Scientist: The target is a bacterial pyruvate/ketoisovalerate oxidoreductase catalytic domain-containing protein: MIEIKFKGRGGQGAVIASEILGRAFFLEGKYPQSFSIFGNERRGAPVFGFLRVDNEPILLKCQIKHPDHLIILDLSLTHEQEIFKELKPDGLILINSSKEMNSFANLKRFKIGLIDAGAIARSAGLGDTFNTAMLGAYVRLTHLVRMDTLIDAVRTMVPARVEENVRAVREAYEQTKVYEIEG

The starting nanobody, numbered sequentially along its chain, is: QVQLVESGGGLVQAGGSLRLSCAASGALSDFYTMTWFRQAPGKEREFVAAVNKSGSFTTYLPSVKGRFTISRDNAKNTVYLQMSSLKPEDTAVYYCGGIRLGSSSSPGGPGYWGQGTQVTVSS

Folding the sequences together gives this model.
């Protein structure tokens, strides 16, 4: 079983992103379970998307407390101390940020992916709609679902700007930075 | 430097089986995801299979699902691809790849690659 948590704010599409990724896993014959937690529907309120994926049907109904993968759409929701408590040991974290990779050096025990998904979304003609770009970065970081399958899920599930979303997904896959350990 | 070395390729008749091995020169547990890719002459490199760090989660190319099994043995620093019911279209160079903790990945795949092993399936 793989447990995934998306952390975003209202309007960033964390829930939709979790559902698209769940669809991609489903298309590969896996058993996804997605759910969300809303604090408030207001812009800027915390929004959490959750995805469980297994080789067999999932009977669990509890919250994900210790995910295998953290996907951070909004860095303002994240303190390093909370990551060490929340993320499983040797877990994976994908961060949407324009900061340099060395800003995250304290997280080196984890697999770190870094992407400026906002810049990619703007370049693709999506304005501030960067949630699908985060999924391209996730596939680059994990390879646990195929890019062709992810793109099929994106084409089916995004409400508008289908080709722009596909471009953003492909570009994010190519541009995702993985933290490099020196020596 | 960590190196990945594939072995077990060869010539096999259609319907036959092969087991590919990928030996890591360092700790395989440092690799988050291990993969197999293949490249046939005149074609782009194609994803075949992936396995997560624990070995509990696998992904397959649809055309090989049910015929190929990826596994990893972290204690032996080895990744396997068990291939059965082989078809002429499975003919390719097979590459082991890995996504290592804290290493850069190259575009289009893992940051670490072996040199490949040839698999040839005759009709």
């Amino acid at each position: 079983m793989i447990e995934i948590k998306f952390k975003g704010r209202g309007g960033q599409g964390a829930v939709i992103a979790s559902e698209i990724l769940g669809r991609a896993f489903f298309l590969e014959g896996k058993y996804p379970q997605s759910f969300s937690i809303f604090g408030n529907e207001r812009r800027g309120a915390p929004v959490f998307g959750f995805l469980r994926v297994d080789n067999e049907p999932i009977l669990l109904k509890c919250q994900i407390k210790h995910p295998d993968h953290l996907i951070i759409l909004d860095l303002s929701l994240t303190h390093e101390q909370e990551i060490f408590k929340e993320l499983k040991p040797d877990g994976l974290i994908l961060i949407n940020s324009s900061k340099e990779m060395n800003s995250f050096a304290n997280l080196k025990r984890f697999k770190i992916g870094l992407i400026d998904a906002g810049a990619i979304a703007r370049s693709a003609g999506l304005g501030d709609t960067f949630n699908t770009a985060m999924l391209g970065a996730y596939v680059r970081l994990t390879h646990l679902v195929r890019m062709d399958t992810l793109i099929d899920a994106v084409r089916t599930m995004v409400p508008a700007r289908v080709e722009e979303n596909v471009r953003a997904v492909r570009e994010a896959y190519e541009q995702t930075k993985v933290y490099e350990i020196e020596g | 430097q960590v190196q990945l070395v594939e072995s077990g390729g060869g010539l096999v008749q259609a319907g036959g089986s092969l087991r590919l091995s990928c030996a890591a020169s360092g700790a395989l547990s440092d690799f988050y995801t291990m993969t197999w890719f293949r490249q046939a002459p005149g074609k782009e490199r194609e994803f075949v299979a992936a396995v997560n760090k624990s070995g509990s989660f696998t992904t397959y190319l649809p055309s090989v699902k049910g015929r190929f099994t990826i596994s990893r043995d972290n204690a032996k620093n080895t990744v396997y691809l068990q291939m059965s019911s082989l078809k002429p279209e499975d003919t390719a160079v097979y590459y082991c790849g890995g996504i290592r903790l804290g290493s850069s990945s190259s575009p289009g795949g893992p940051g670490y690659w072996g040199q490949g092993t040839q698999v040839t399936v005759s009709s």

All structures and binding effects here come from computation, not measurement.

Step one makes two edits in the binder's CDR3, P107S and G109V. What happens?

Colleague: Computed binding goes down. P107 only grazes the target's E174, and G109 its R140, and the variant cannot be placed reliably. Proline and glycine may help shape the loop, but the two effects can't be separated.

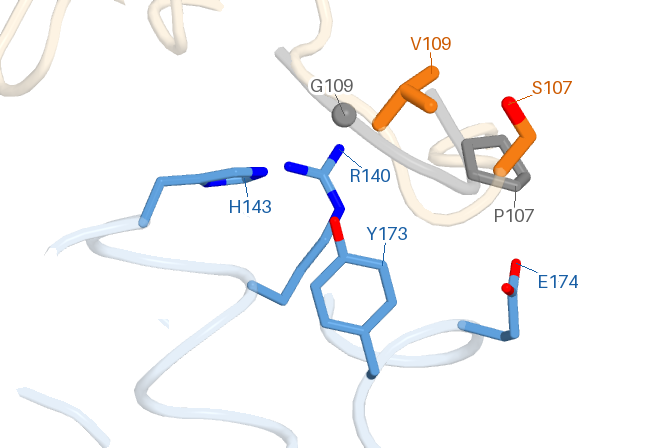
Edits P107S and G109V near target R140 and E174, with old side chains gray, new ones orange and target residues blue. In every panel, a dashed line is a polar contact in that particular model; the text counts only contacts that most of the models share.

Scientist: What about A50H with S56V, both in CDR2?

Colleague: That pair brings a large predicted loss. In the template, A50 lightly touches target H143, and the backbone of S56 hydrogen-bonds to target N55. No dependable binding position emerges afterward. Histidine may be too bulky there, though the valine could also contribute.

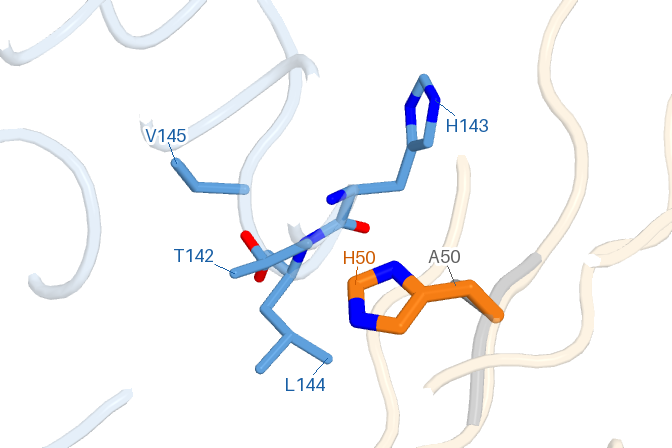
A50H laid onto the template's pose, with target T142, H143, L144 and V145.

Scientist: And K53R, also in CDR2?

Colleague: It is a poorer predicted binder. K53 forms a salt bridge with D90 in a target loop, and the arginine variant's placement is uncertain. The positive charge is kept, so lysine's reach or smaller tip may suit this spot better.

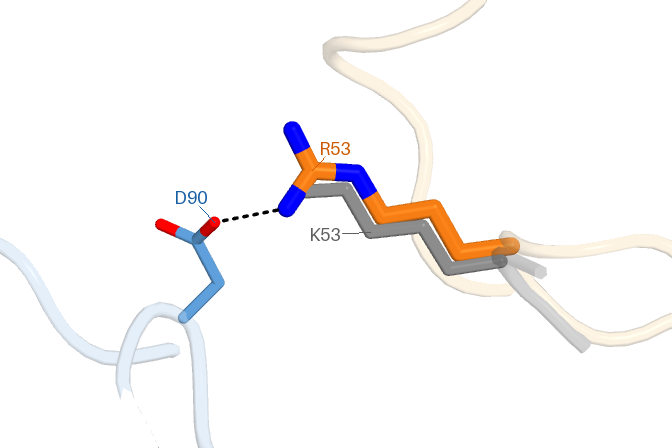
K53R beside target D90.

Scientist: Next come T33P in CDR1 and G102T in CDR3.

Colleague: Computed binding falls sharply. T33 rests against target T142 and hydrogen-bonds to its backbone, while G102 makes a backbone-to-backbone bond with target I181. The variant has no trustworthy pose. Proline cannot donate a hydrogen bond, and threonine restricts a backbone that glycine leaves flexible, so either could be responsible.

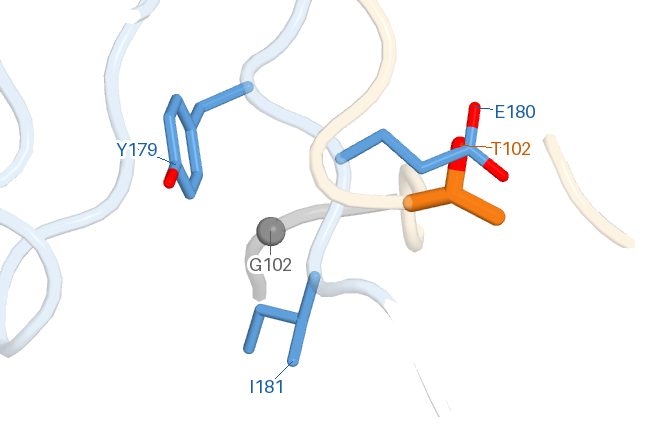
G102T laid onto the template's pose, with target Y179, E180 and I181.

Scientist: What does A50Q do on its own in CDR2?

Colleague: It makes a much poorer predicted binder. Alanine's slight contact with target H143 gives way to an unresolved arrangement. Since both glutamine and histidine appear in heavy losses here, I infer that there is little room for more than a small side chain.

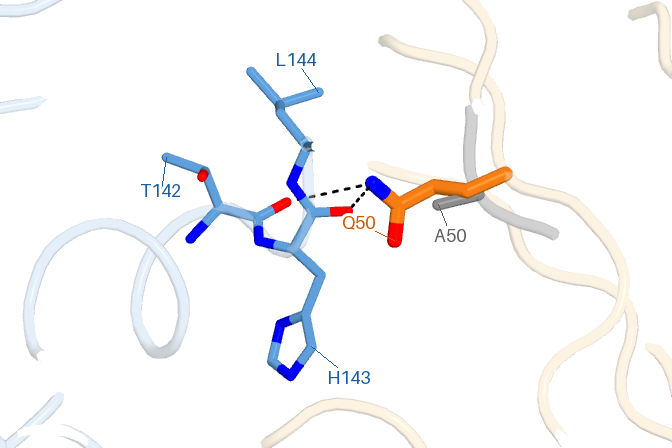
A50Q near target T142, H143 and L144.

Scientist: How does T59K fare, further along CDR2?

Colleague: The predicted loss is large. T59 hydrogen-bonds to the backbone of target L144 and nestles against L144 and V145. With lysine, the complex can't be modelled with confidence. A long, charged chain probably cannot reproduce threonine's close hydroxyl bond and snug fit.

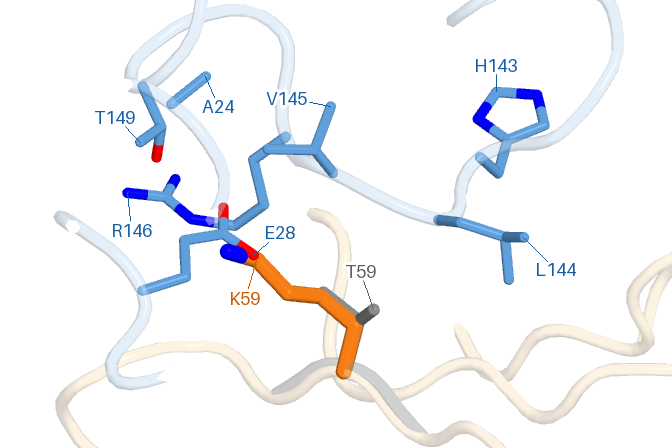
T59K laid onto the template's pose, with target L144, V145 and R146.

Scientist: Suppose we combine G102S and G109Y in CDR3.

Colleague: Computed binding goes down steeply. The template has G102's backbone bond to target I181 and G109's faint contact with target R140, whereas the variant finds no convincing placement. Both edits give up glycine's backbone freedom, and this step alone can't divide the effect.

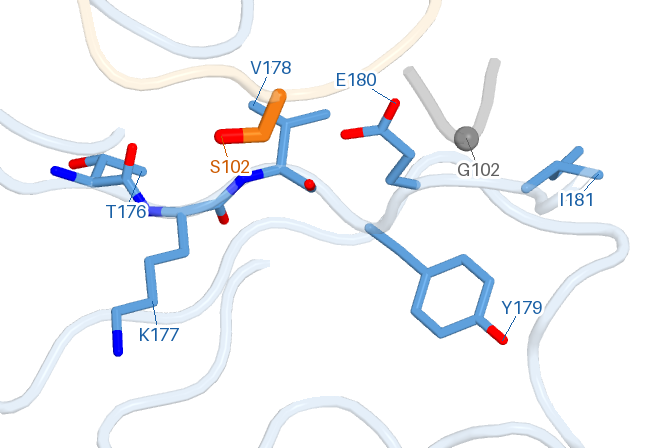
G102S laid onto the template's pose, with target V178, Y179, E180 and I181.

Scientist: And G109Y alone?

Colleague: That is a predicted loss, though smaller than the pair's, which suggests G102S does harm of its own. The pose is again uncertain. Glycine only brushes target R140, so tyrosine may crowd that surface or distort the loop.

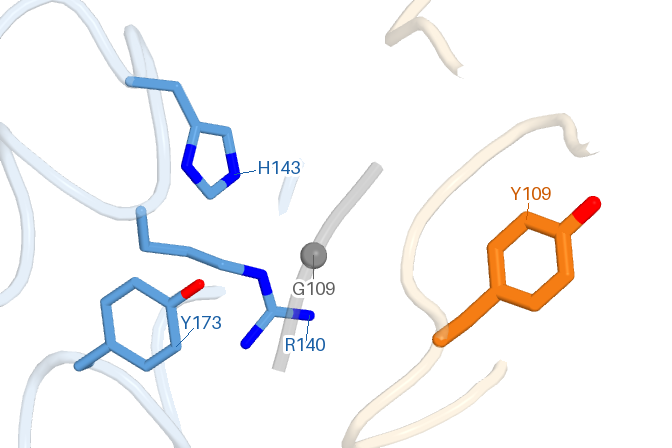
G109Y laid onto the template's pose, with target R140, H143 and Y173.

Scientist: What follows from L101A with G109N, again in CDR3?

Colleague: The result is a poorer predicted binder. L101 lies against target K111, G109 skims target R140, and the variant's contacts can't be established. Alanine offers less nonpolar surface and asparagine replaces the glycine, but neither edit is isolated.

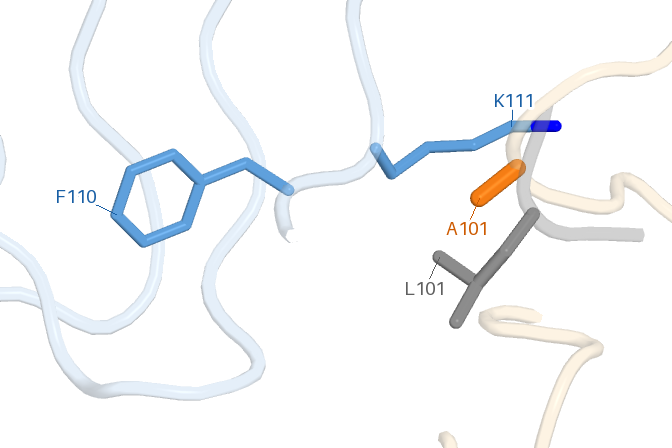
L101A near target F110 and K111.

Scientist: How about S103E in the same loop?

Colleague: Computed binding drops a long way. S103 sits lightly against target V178, Y179 and E180, near the end of that chain. The glutamate variant has no reliable pose, but repulsion from E180 is a plausible cause.

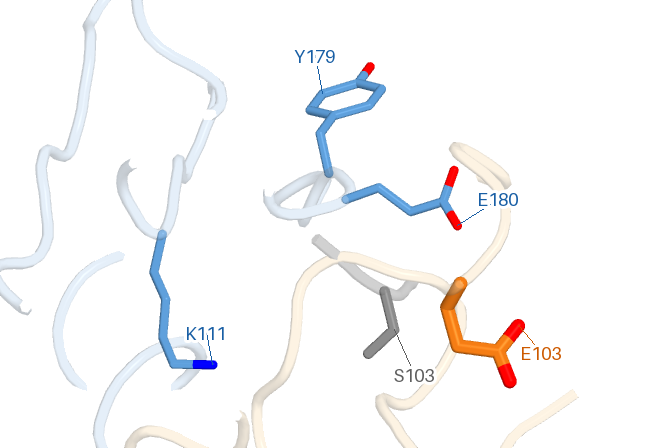
S103E with target K111, Y179 and E180.

Scientist: What does L101F do in CDR3?

Colleague: Computed binding goes up, and this becomes the template. Leucine leans on target K111 alone, while phenylalanine also reaches I112, L141 and V178. The binder's I99 gains contact with V178 too. The larger ring seems to fill a hydrophobic patch that leucine leaves partly uncovered.

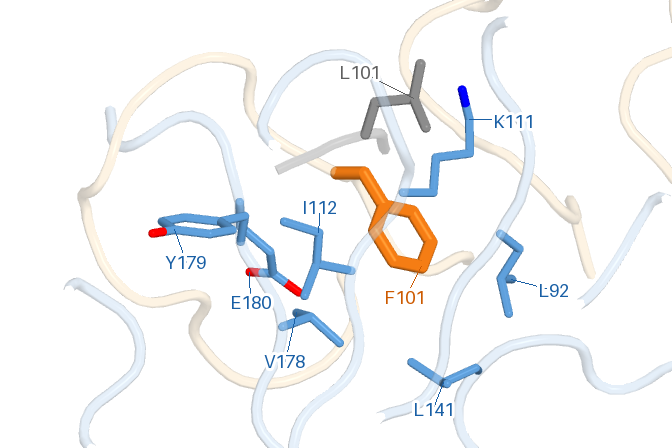
L101F among target K111, I112, L141 and V178.

Scientist: And F101Q at that position?

Colleague: It gives a large predicted loss, so phenylalanine stays. Glutamine leaves the ring's hydrophobic partners and only brushes the target from K108 to K111. The binder shifts: its Y32 loses target H69, and its Y32 and R100 form new hydrogen bonds with target K111. These apparently can't make up for the lost nonpolar packing.

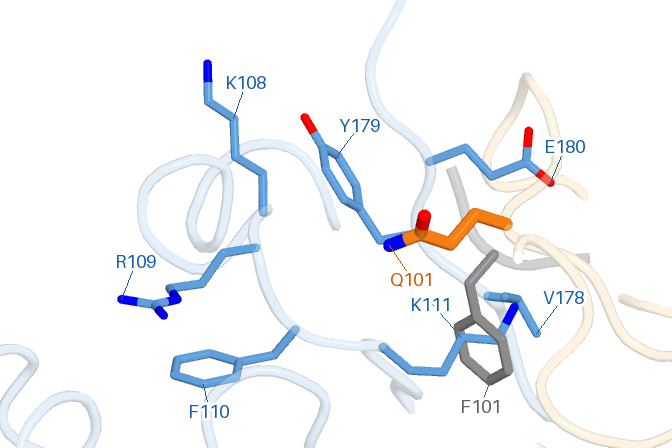
F101Q with target K108, R109, F110 and K111.

Scientist: Now take Y32E in CDR1 with S103K in CDR3.

Colleague: Together they make a better predicted binder, and both enter the template. Y32 hydrogen-bonds to target H69 and lies against H69, L92 and T142. Glutamate gives up that packing, keeps a hydrogen bond to H69 and adds a salt bridge with target K111. Position 103 moves from glancing contacts with target K108 and I181 to a backbone-to-backbone bond with E180. Lysine's charge may suit that acidic neighbor, although no salt bridge appears. Neither edit can take sole credit.

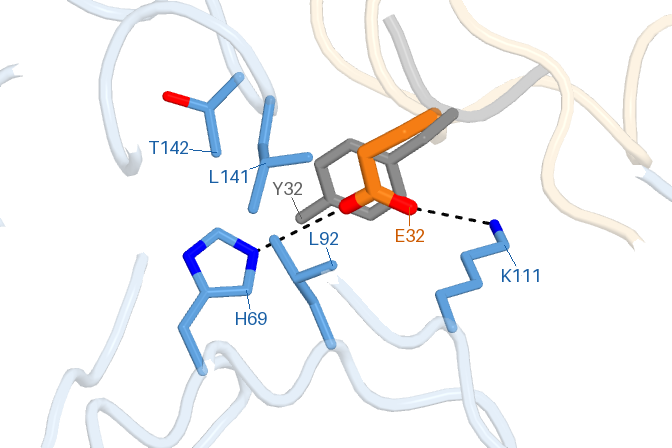
Y32E with target H69, L92, K111 and T142.

Scientist: What happens with E32G in CDR1?

Colleague: Computed binding is about unchanged, and the template keeps E32. Glycine makes no lasting contact, so the bonds to target H69 and K111 go. Hydrogen bonds from binder K65 to target E28 and from binder G109 to target R140 also disappear. The contacts don't explain why this costs so little, but the E32 salt bridge seems dispensable. The previous gain may owe more to K103 or to removing tyrosine.

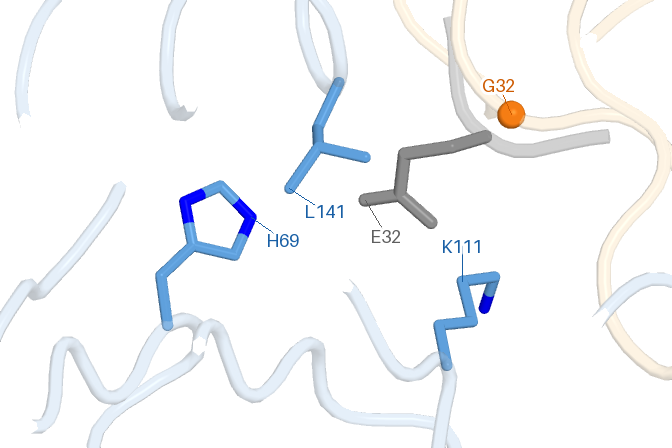
E32G with target H69, K111 and L141.

Scientist: And T35N, in CDR1?

Colleague: That is a predicted gain, and it is carried forward. Threonine presses against target H143, which asparagine hardly touches. Elsewhere, binder F37 now contacts H143, T33 reaches target L144, and E32 settles against target H69. The benefit may be indirect, with asparagine letting its neighbors sit closer.

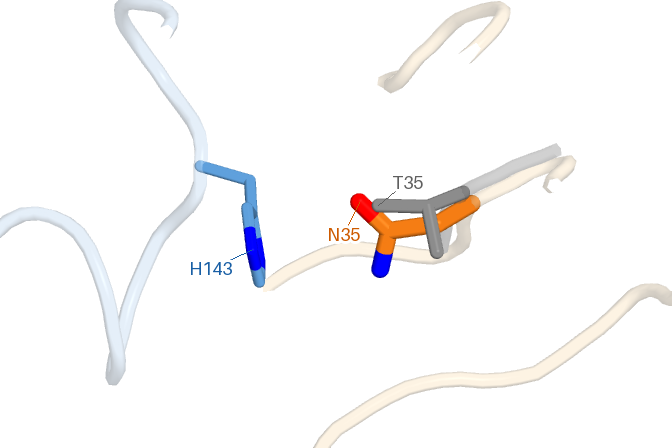
T35N beside target H143.

Scientist: Which design comes out best overall?

Colleague: The one carrying Y32E, T35N, L101F and S103K. It is a much better predicted binder than the start, with a confidently modelled interface: QVQLVESGGGLVQAGGSLRLSCAASGALSDFETMNWFRQAPGKEREFVAAVNKSGSFTTYLPSVKGRFTISRDNAKNTVYLQMSSLKPEDTAVYYCGGIRFGKSSSPGGPGYWGQGTQVTVSS

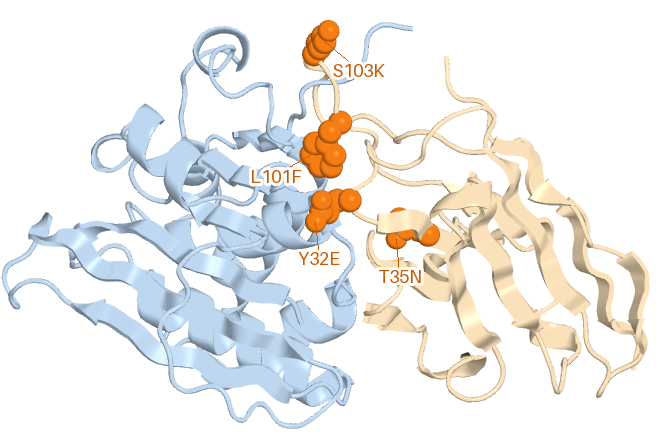
The whole final complex, with the target pale blue, the binder pale orange and side chains that differ from the start as orange spheres.

Scientist: So what does this target want from a binder?

Colleague: The predictions favor a large hydrophobic side chain at binder position 101, where phenylalanine covers target L92, K111, I112, L141 and V178. Around the target's T142 to R146 stretch, they favor a close fit: threonine at binder 59, alanine at 50 and asparagine at 35, with T33, F37 and F47 supplying further contacts. Lysine at binder 53 suits target D90. Binder F57 also contacts a broad patch including target I2, F25 and V53, though no edit tests it.

In CDR3, binder residues 102 to 104 make backbone bonds with target Y179 and E180, and the backbones of G108 and G109 bond to target R140. The predictions favor keeping glycine at 102 and 109, and accommodate lysine at 103. Position 32 accepts glutamate or glycine about equally. They argue against bulk at 50 or 109, arginine at 53, lysine at 59, glutamine at 101 and an acidic side chain at 103.